Interviewer: The target is the damage-inducible protein DinB from Deinococcus: MTIATETRTQPLSELLFSDLDQEFATTRKFLELIPMEQADFKPHEKSFSLLHLANHLAGFPTWGLETLKLDVIDFQEQGEPPKPLTTREELLELFDRSLAEFKETLKQSSDEHLNFVWTMKSGDQVFLHHPRWQVLRTGIISHMVHHRAQLGVYLRLLGVPVPQSYGPTADHP

The starting design is a 72-residue minibinder: MRRRDRYLPREEANRVYRRFFRRHDSDHAEKVVAVGRVLHGFGSFSDAEELERFLEEFQGVEDPFAALFDYL

The two are predicted to dock like this:
């Protein structure tokens, strides 16, 4: 029994994130297709613009990296928000560069670091107070997949073929 | 008017919060602004008018913290 023994000794950075490469590669395929000439498109007046959704999605590796490098994020003390990137090439450059650093930083993270309780707050108002690994699983990876699914709807409405995520689509049976 | 970069600087956001607090001076208003600061930090607002509209509409939400993650 070699797999079970190796799994029992596997660091949390590997055990809990075996889907990481595939999920971020799939997200990259969606980013490659964004028609940035339609950056102001909204499916509804209350929805994100395509520009904001694209930047939010491309920024997930950066938020993951901040989850690994900081113990606390206080939005009352943060500086300027990032300026939106307006081209597909800029979005992909940010995504690729920050993803490479995120993956390397995660690989180097100890189980103790991943179990340390991470905090998101605004002044006295605490919004998240959970182990890093949990924030990474839900707030980064699952959250990215959620917004990737939203982008799929935008792409369809704009006439762009929707890539596969977990199987065939109407555009890729 | 259309902004080229669709971006709300922190100084402009702070002016919106000050106007909002002049109209709403309560513990609830503090929580609403705390939610607004998180969403602003993620780049969710294109201009000051959008942020101000959000805060006034969100003022009616009974539990702002439970509702925050509907917007992220």
């Amino acid at each position: 029994m070699t797999i079970a023994t190796e799994t029992r000794t596997q660091p949390l950075s590997e055990l809990l994130f075996s889907d990481l490469d595939q999920e971020f590669a799939t997200t990259r395929k969606f980013l490659e297709l964004i028609p940035m000439e339609q950056a102001d498109f909204k499916p509804h007046e209350k929805s994100f613009s395509l520009l904001h959704l694209a930047n939010h999605l491309a920024g997930f590796p950066t938020w993951g990296l901040e989850t690994l490098k900081l113990d606390v994020i206080d939005f009352q003390e943060q500086g300027e928000p990032p300026k939106p990137l307006t081209t597909r090439e800029e979005l992909l450059e940010l995504f690729d560069r920050s993803l490479a650093e995120f993956k390397e930083t995660l690989k180097q993270s100890s189980d103790e670091h991943l179990n340390f309780v991470w905090t998101m707050k605004s002044g006295d108002q605490v919004f998240l107070h959970h182990p890093r690994w949990q924030v990474l699983r839900t707030g980064i990876i699952s959250h990215m997949v959620h917004h990737r699914a939203q982008l799929g709807v935008y792409l369809r409405l704009l006439g762009v073929p929707v890539p596969q995520s977990y199987g065939p689509t109407a555009d890729h049976p | 008017m259309r902004r080229r970069d669709r971006y709300l600087p922190r100084e402009e956001a702070n002016r919106v919060y000050r106007r909002f607090f002049r109209r709403h001076d309560s513990d609830h208003a503090e929580k609403v602004v705390a939610v607004g600061r998180v969403l602003h930090g993620f780049g969710s607002f294109s201009d000051a008018e959008e942020l101000e509209r959000f805060l006034e509409e969100f003022q009616g939400v009974e539990d702002p913290f439970a509702a925050l993650f509907d917007y992220l």

Where do they meet?

Designer: Binder helices 2 and 4 cover the target's Trp63, Phe75 and strand residues including Met120 and Phe127. The binder's N-terminal region follows the target loop around Pro81. All structures and outcomes here come from computation, not experiment.

Interviewer: What do Gly41→Phe and Phe69→Trp do together?

Designer: The variant is predicted to bind more tightly and becomes the parent sequence. In helix 2, glycine hardly reached the target, whereas Phe41 nestles against its Phe75, Gln78, Pro81 and Pro82. In helix 4, Trp69 keeps the contacts with target Met120 and Leu128. Filling the space at 41 plausibly helps, but neither mutation is isolated.

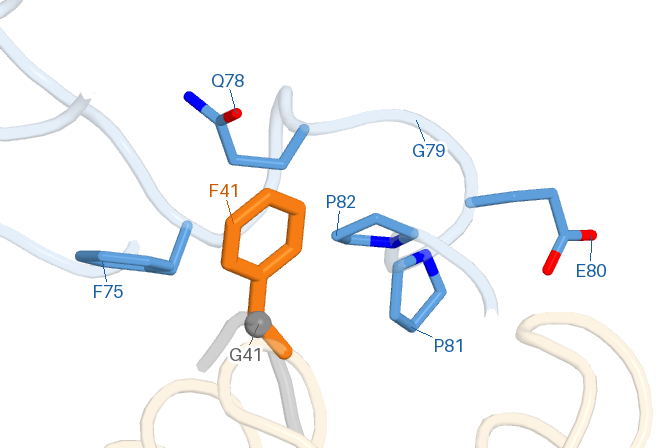
Gly41→Phe near target Phe75, Gln78, Pro81 and Pro82, with the old side chain gray, the new orange and target residues blue. Throughout, dashed lines are the polar contacts of just the one model drawn; some don't hold up in repeat predictions, and the text doesn't count them.

Interviewer: And Arg37→Tyr with Phe41→Leu?

Designer: This pair is predicted to bind far more weakly. In helix 2, Tyr37 keeps target Gln76 and adds Phe75, while Leu41 loses target Pro82. Leucine may fill that space less well than a flat ring, though the tyrosine could also be responsible.

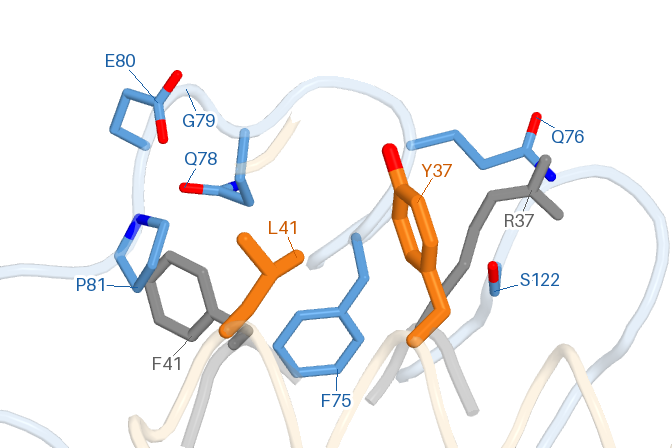
Phe41→Leu and Arg37→Tyr beside target Phe75, Gln76, Gln78 and Pro81.

Interviewer: What about Gly43→Arg?

Designer: Predicted binding is much weaker, and no reliable bound arrangement emerges. This loop glycine only grazes target His52. Arginine may be too bulky, or the loop may need glycine's backbone freedom.

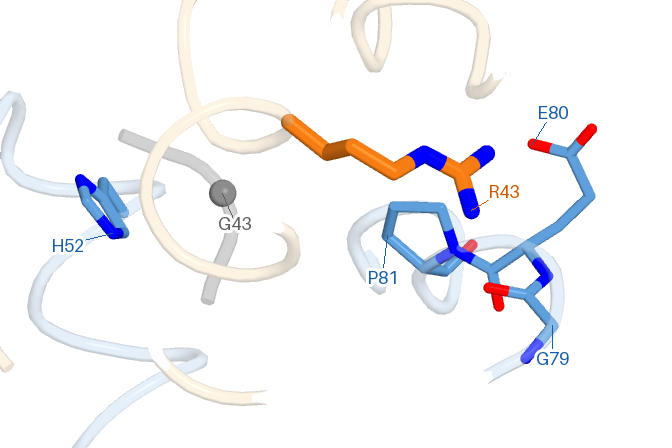
Gly43→Arg laid onto the parent's pose, near target His52, Glu80 and Pro81.

Interviewer: How does Arg3→Trp fare?

Designer: Predicted binding is essentially unchanged, so the parent stays. The arginine, in the N-terminal loop, had no stable partner. Tryptophan rests against target Lys83 and Pro84, apparently to little benefit.

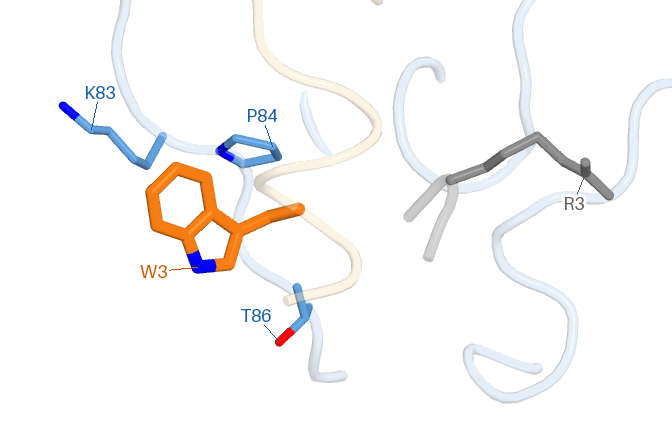
Arg3→Trp near target Lys83 and Pro84, with the old binder laid onto the new pose.

Interviewer: And Tyr7→Pro with Asp27→Glu?

Designer: They are predicted to bind about as well as the parent. Loop residue Tyr7 hydrogen-bonds to target Glu80 and the Pro81 backbone. Proline gives up those bonds but still lies against target Pro81 and Lys83. Position 27, in helix 2, has no lasting contact either way.

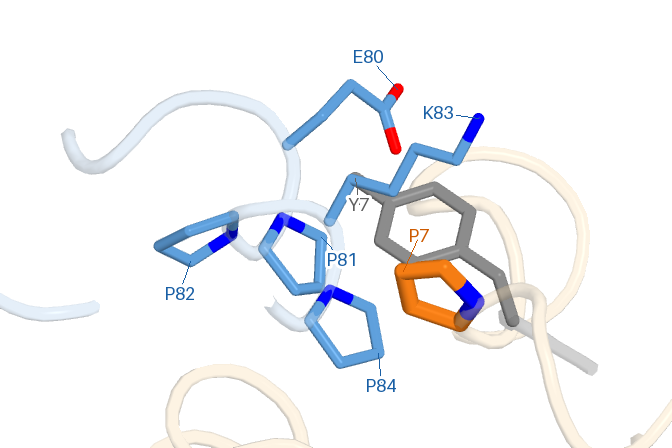
Tyr7→Pro beside target Glu80, Pro81 and Lys83.

Interviewer: What happens with Arg37→Gln?

Designer: The prediction hardly moves. Glutamine keeps the contact with target Gln76 and adds hydrogen bonds to it and Ser122. Such bonds may merely replace ones to water.

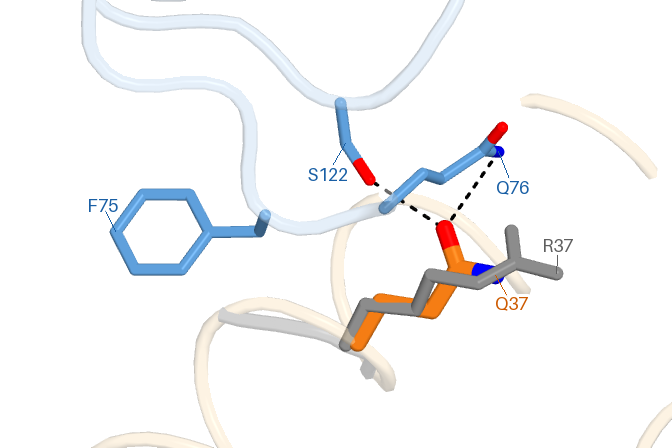
Arg37→Gln near target Gln76 and Ser122.

Interviewer: And Arg3→Trp combined with Asp27→Glu?

Designer: Predicted binding stays level. Trp3 again reaches target Lys83 and Pro84, and Glu27 finds no steady partner. Neither is kept.

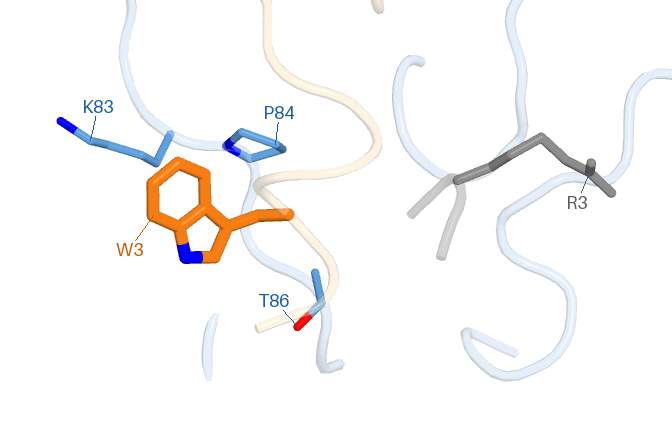
Arg3→Trp by target Lys83 and Pro84, with the old binder laid onto the new pose.

Interviewer: What does Tyr7→Phe do?

Designer: It is predicted to bind more weakly. Without the hydroxyl, the hydrogen bonds go, and the ring also leaves target Pro81 and Lys83, only brushing Glu80. Since the proline variant tolerated losing those bonds, the lost packing is the likelier cause.

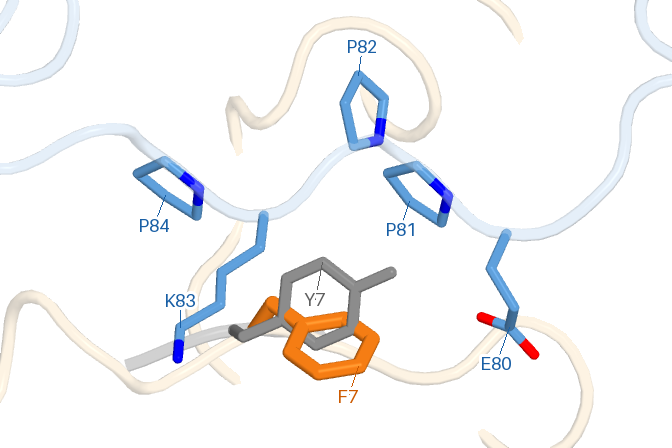
Tyr7→Phe alongside target Glu80, Pro81 and Lys83.

Interviewer: How about Glu30→Gly with Phe42→Val?

Designer: That variant is expected to bind more weakly. Both sit in helix 2. Phe42 lay against target His56, Trp63 and Phe75, with a backbone hydrogen bond to His52; valine retains just a faint touch of Trp63. Glu30 only skimmed target Gln125, but glycine can destabilize a helix, so either mutation could contribute.

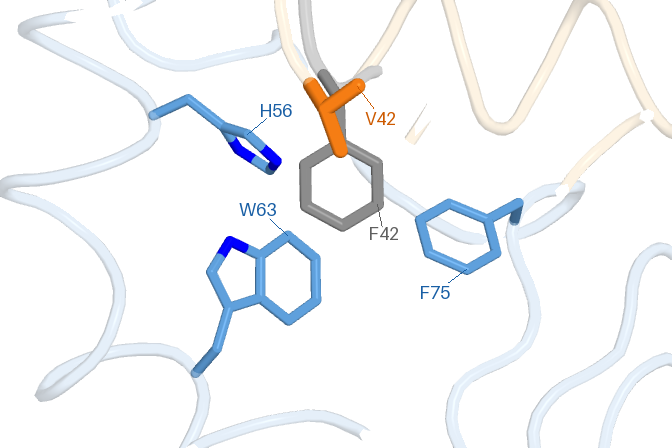
Phe42→Val facing target His56, Trp63 and Phe75.

Interviewer: And Phe65→Leu?

Designer: This variant is predicted to bind far more tightly and becomes the parent sequence. In helix 4, leucine meets the same target residues, Gln125 and Phe127, and binder Val35 regains a contact with Phe127 that the starting design had. A smaller side chain may let both helices settle around that ring, though the contacts alone hardly explain so large a gain.

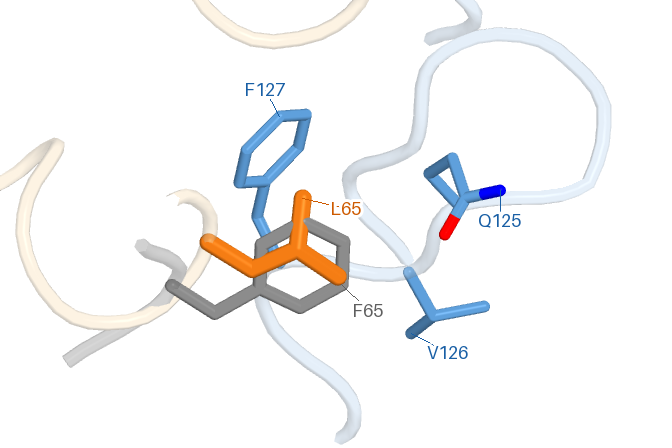
Phe65→Leu against target Gln125, Val126 and Phe127.

Interviewer: What about Asp27→Glu alone?

Designer: It makes no real difference to predicted binding. Both side chains are acidic, and neither holds on to the target.

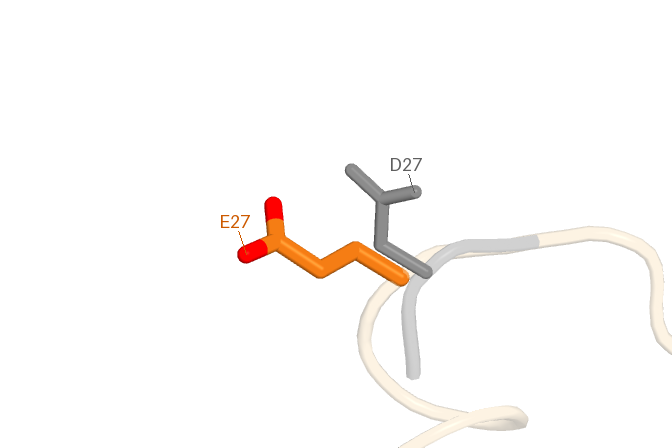
Asp27→Glu, with no target residue close enough to draw.

Interviewer: And Arg2→Lys?

Designer: Predicted binding is about the same. Lysine keeps the charge but loses the salt bridge to target Asp40, suggesting that this pairing at the chain's tip contributes little.

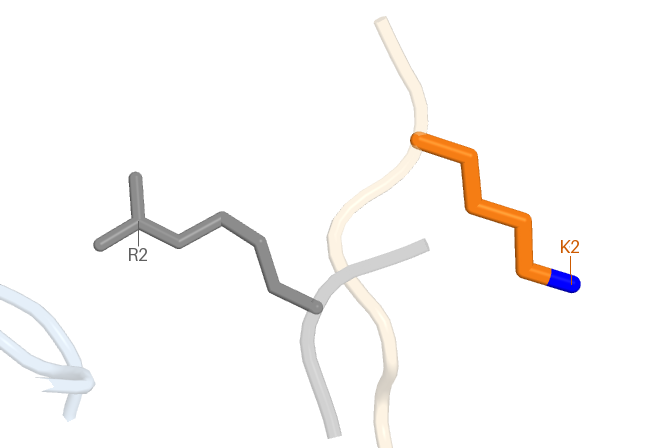
Arg2→Lys, with the old binder laid onto the new pose and no target residue near enough to draw.

Interviewer: How does Tyr7→Leu compare?

Designer: It is predicted to match the parent, which is retained. Leucine loses the hydrogen bonds and target Pro81, but leans on Lys83 and Pro84. Like proline, and unlike phenylalanine, it stays against this loop, which may be enough.

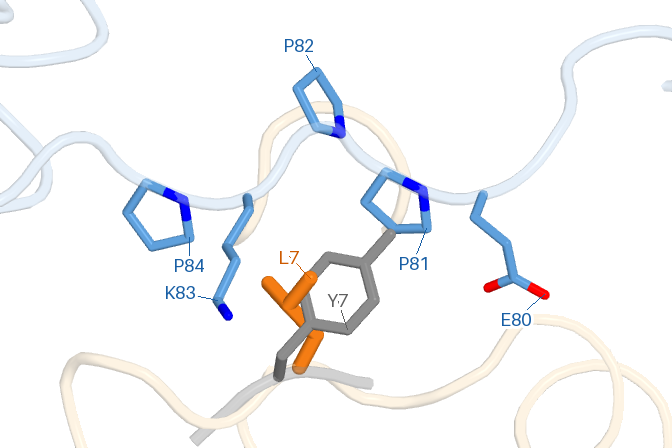
Tyr7→Leu near target Pro81, Lys83 and Pro84.

Interviewer: What about Ala34→Glu with Phe41→Leu?

Designer: Together they are predicted to bind much more weakly. In helix 2, Glu34 gains hydrogen bonds to target Gln76 and Ser122 but loses alanine's contact with Phe127. Leu41 loses target Trp63 and Pro82. Both Leu41 variants fare badly, which points toward the ring mattering, but each carries another mutation, and a charge near this nonpolar patch could also be costly.

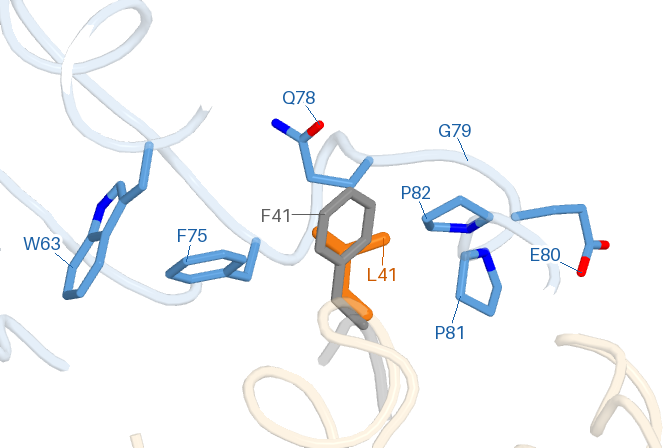
Phe41→Leu among target Trp63, Phe75, Pro81 and Pro82.

Interviewer: And Phe42→Trp?

Designer: The prediction is weaker binding. Tryptophan keeps target His56 and Trp63 and reaches Met120, but loses Phe75 and the backbone bond to His52. Binder Leu72 also loses its backbone bond to target His56. With the valine variant, this suggests a space sized for phenylalanine.

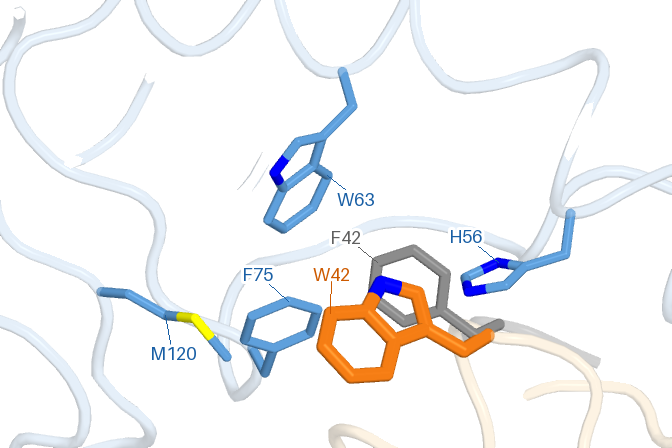
Phe42→Trp among target His56, Trp63, Phe75 and Met120.

Interviewer: Which design comes out best?

Designer: The one carrying Gly41→Phe, Phe65→Leu and Phe69→Trp, predicted to bind far more tightly than the start, with a confidently modelled interface: MRRRDRYLPREEANRVYRRFFRRHDSDHAEKVVAVGRVLHFFGSFSDAEELERFLEEFQGVEDPLAALWDYL

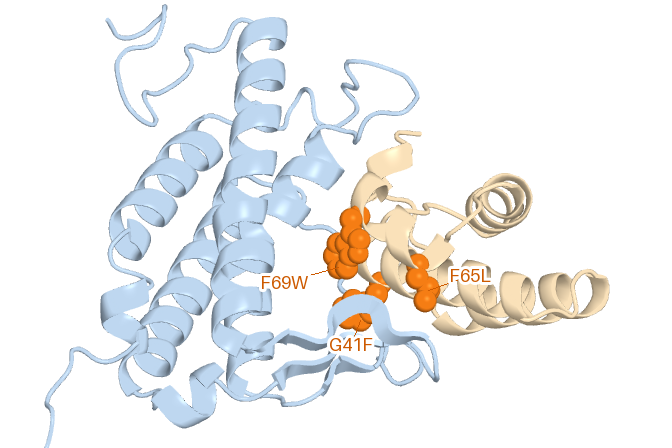
The final complex, target pale blue and binder pale orange, with side chains that differ from the start as orange spheres.

Interviewer: So what does this target want from a binder?

Designer: The predictions favor well-fitted nonpolar contact. That means phenylalanines at binder positions 41 and 42, against target Trp63, Phe75 and the Pro81 loop, and leucine at 65, joining Ala34, Val35, Val38 and Leu68 around target Phe127. Trp69 covers target Met120 and Leu128, though its own contribution is unresolved. Position 7 needs to stay against the target loop, as tyrosine, proline or leucine do. The substitutions tried at 2, 3 and 27, and glutamine at 37, change little.

The predictions argue against arginine in place of Gly43, phenylalanine at 7 and tryptophan at 42. Less certainly, because they came paired with other mutations, they disfavor smaller side chains at 41 or 42 and a charge at 34.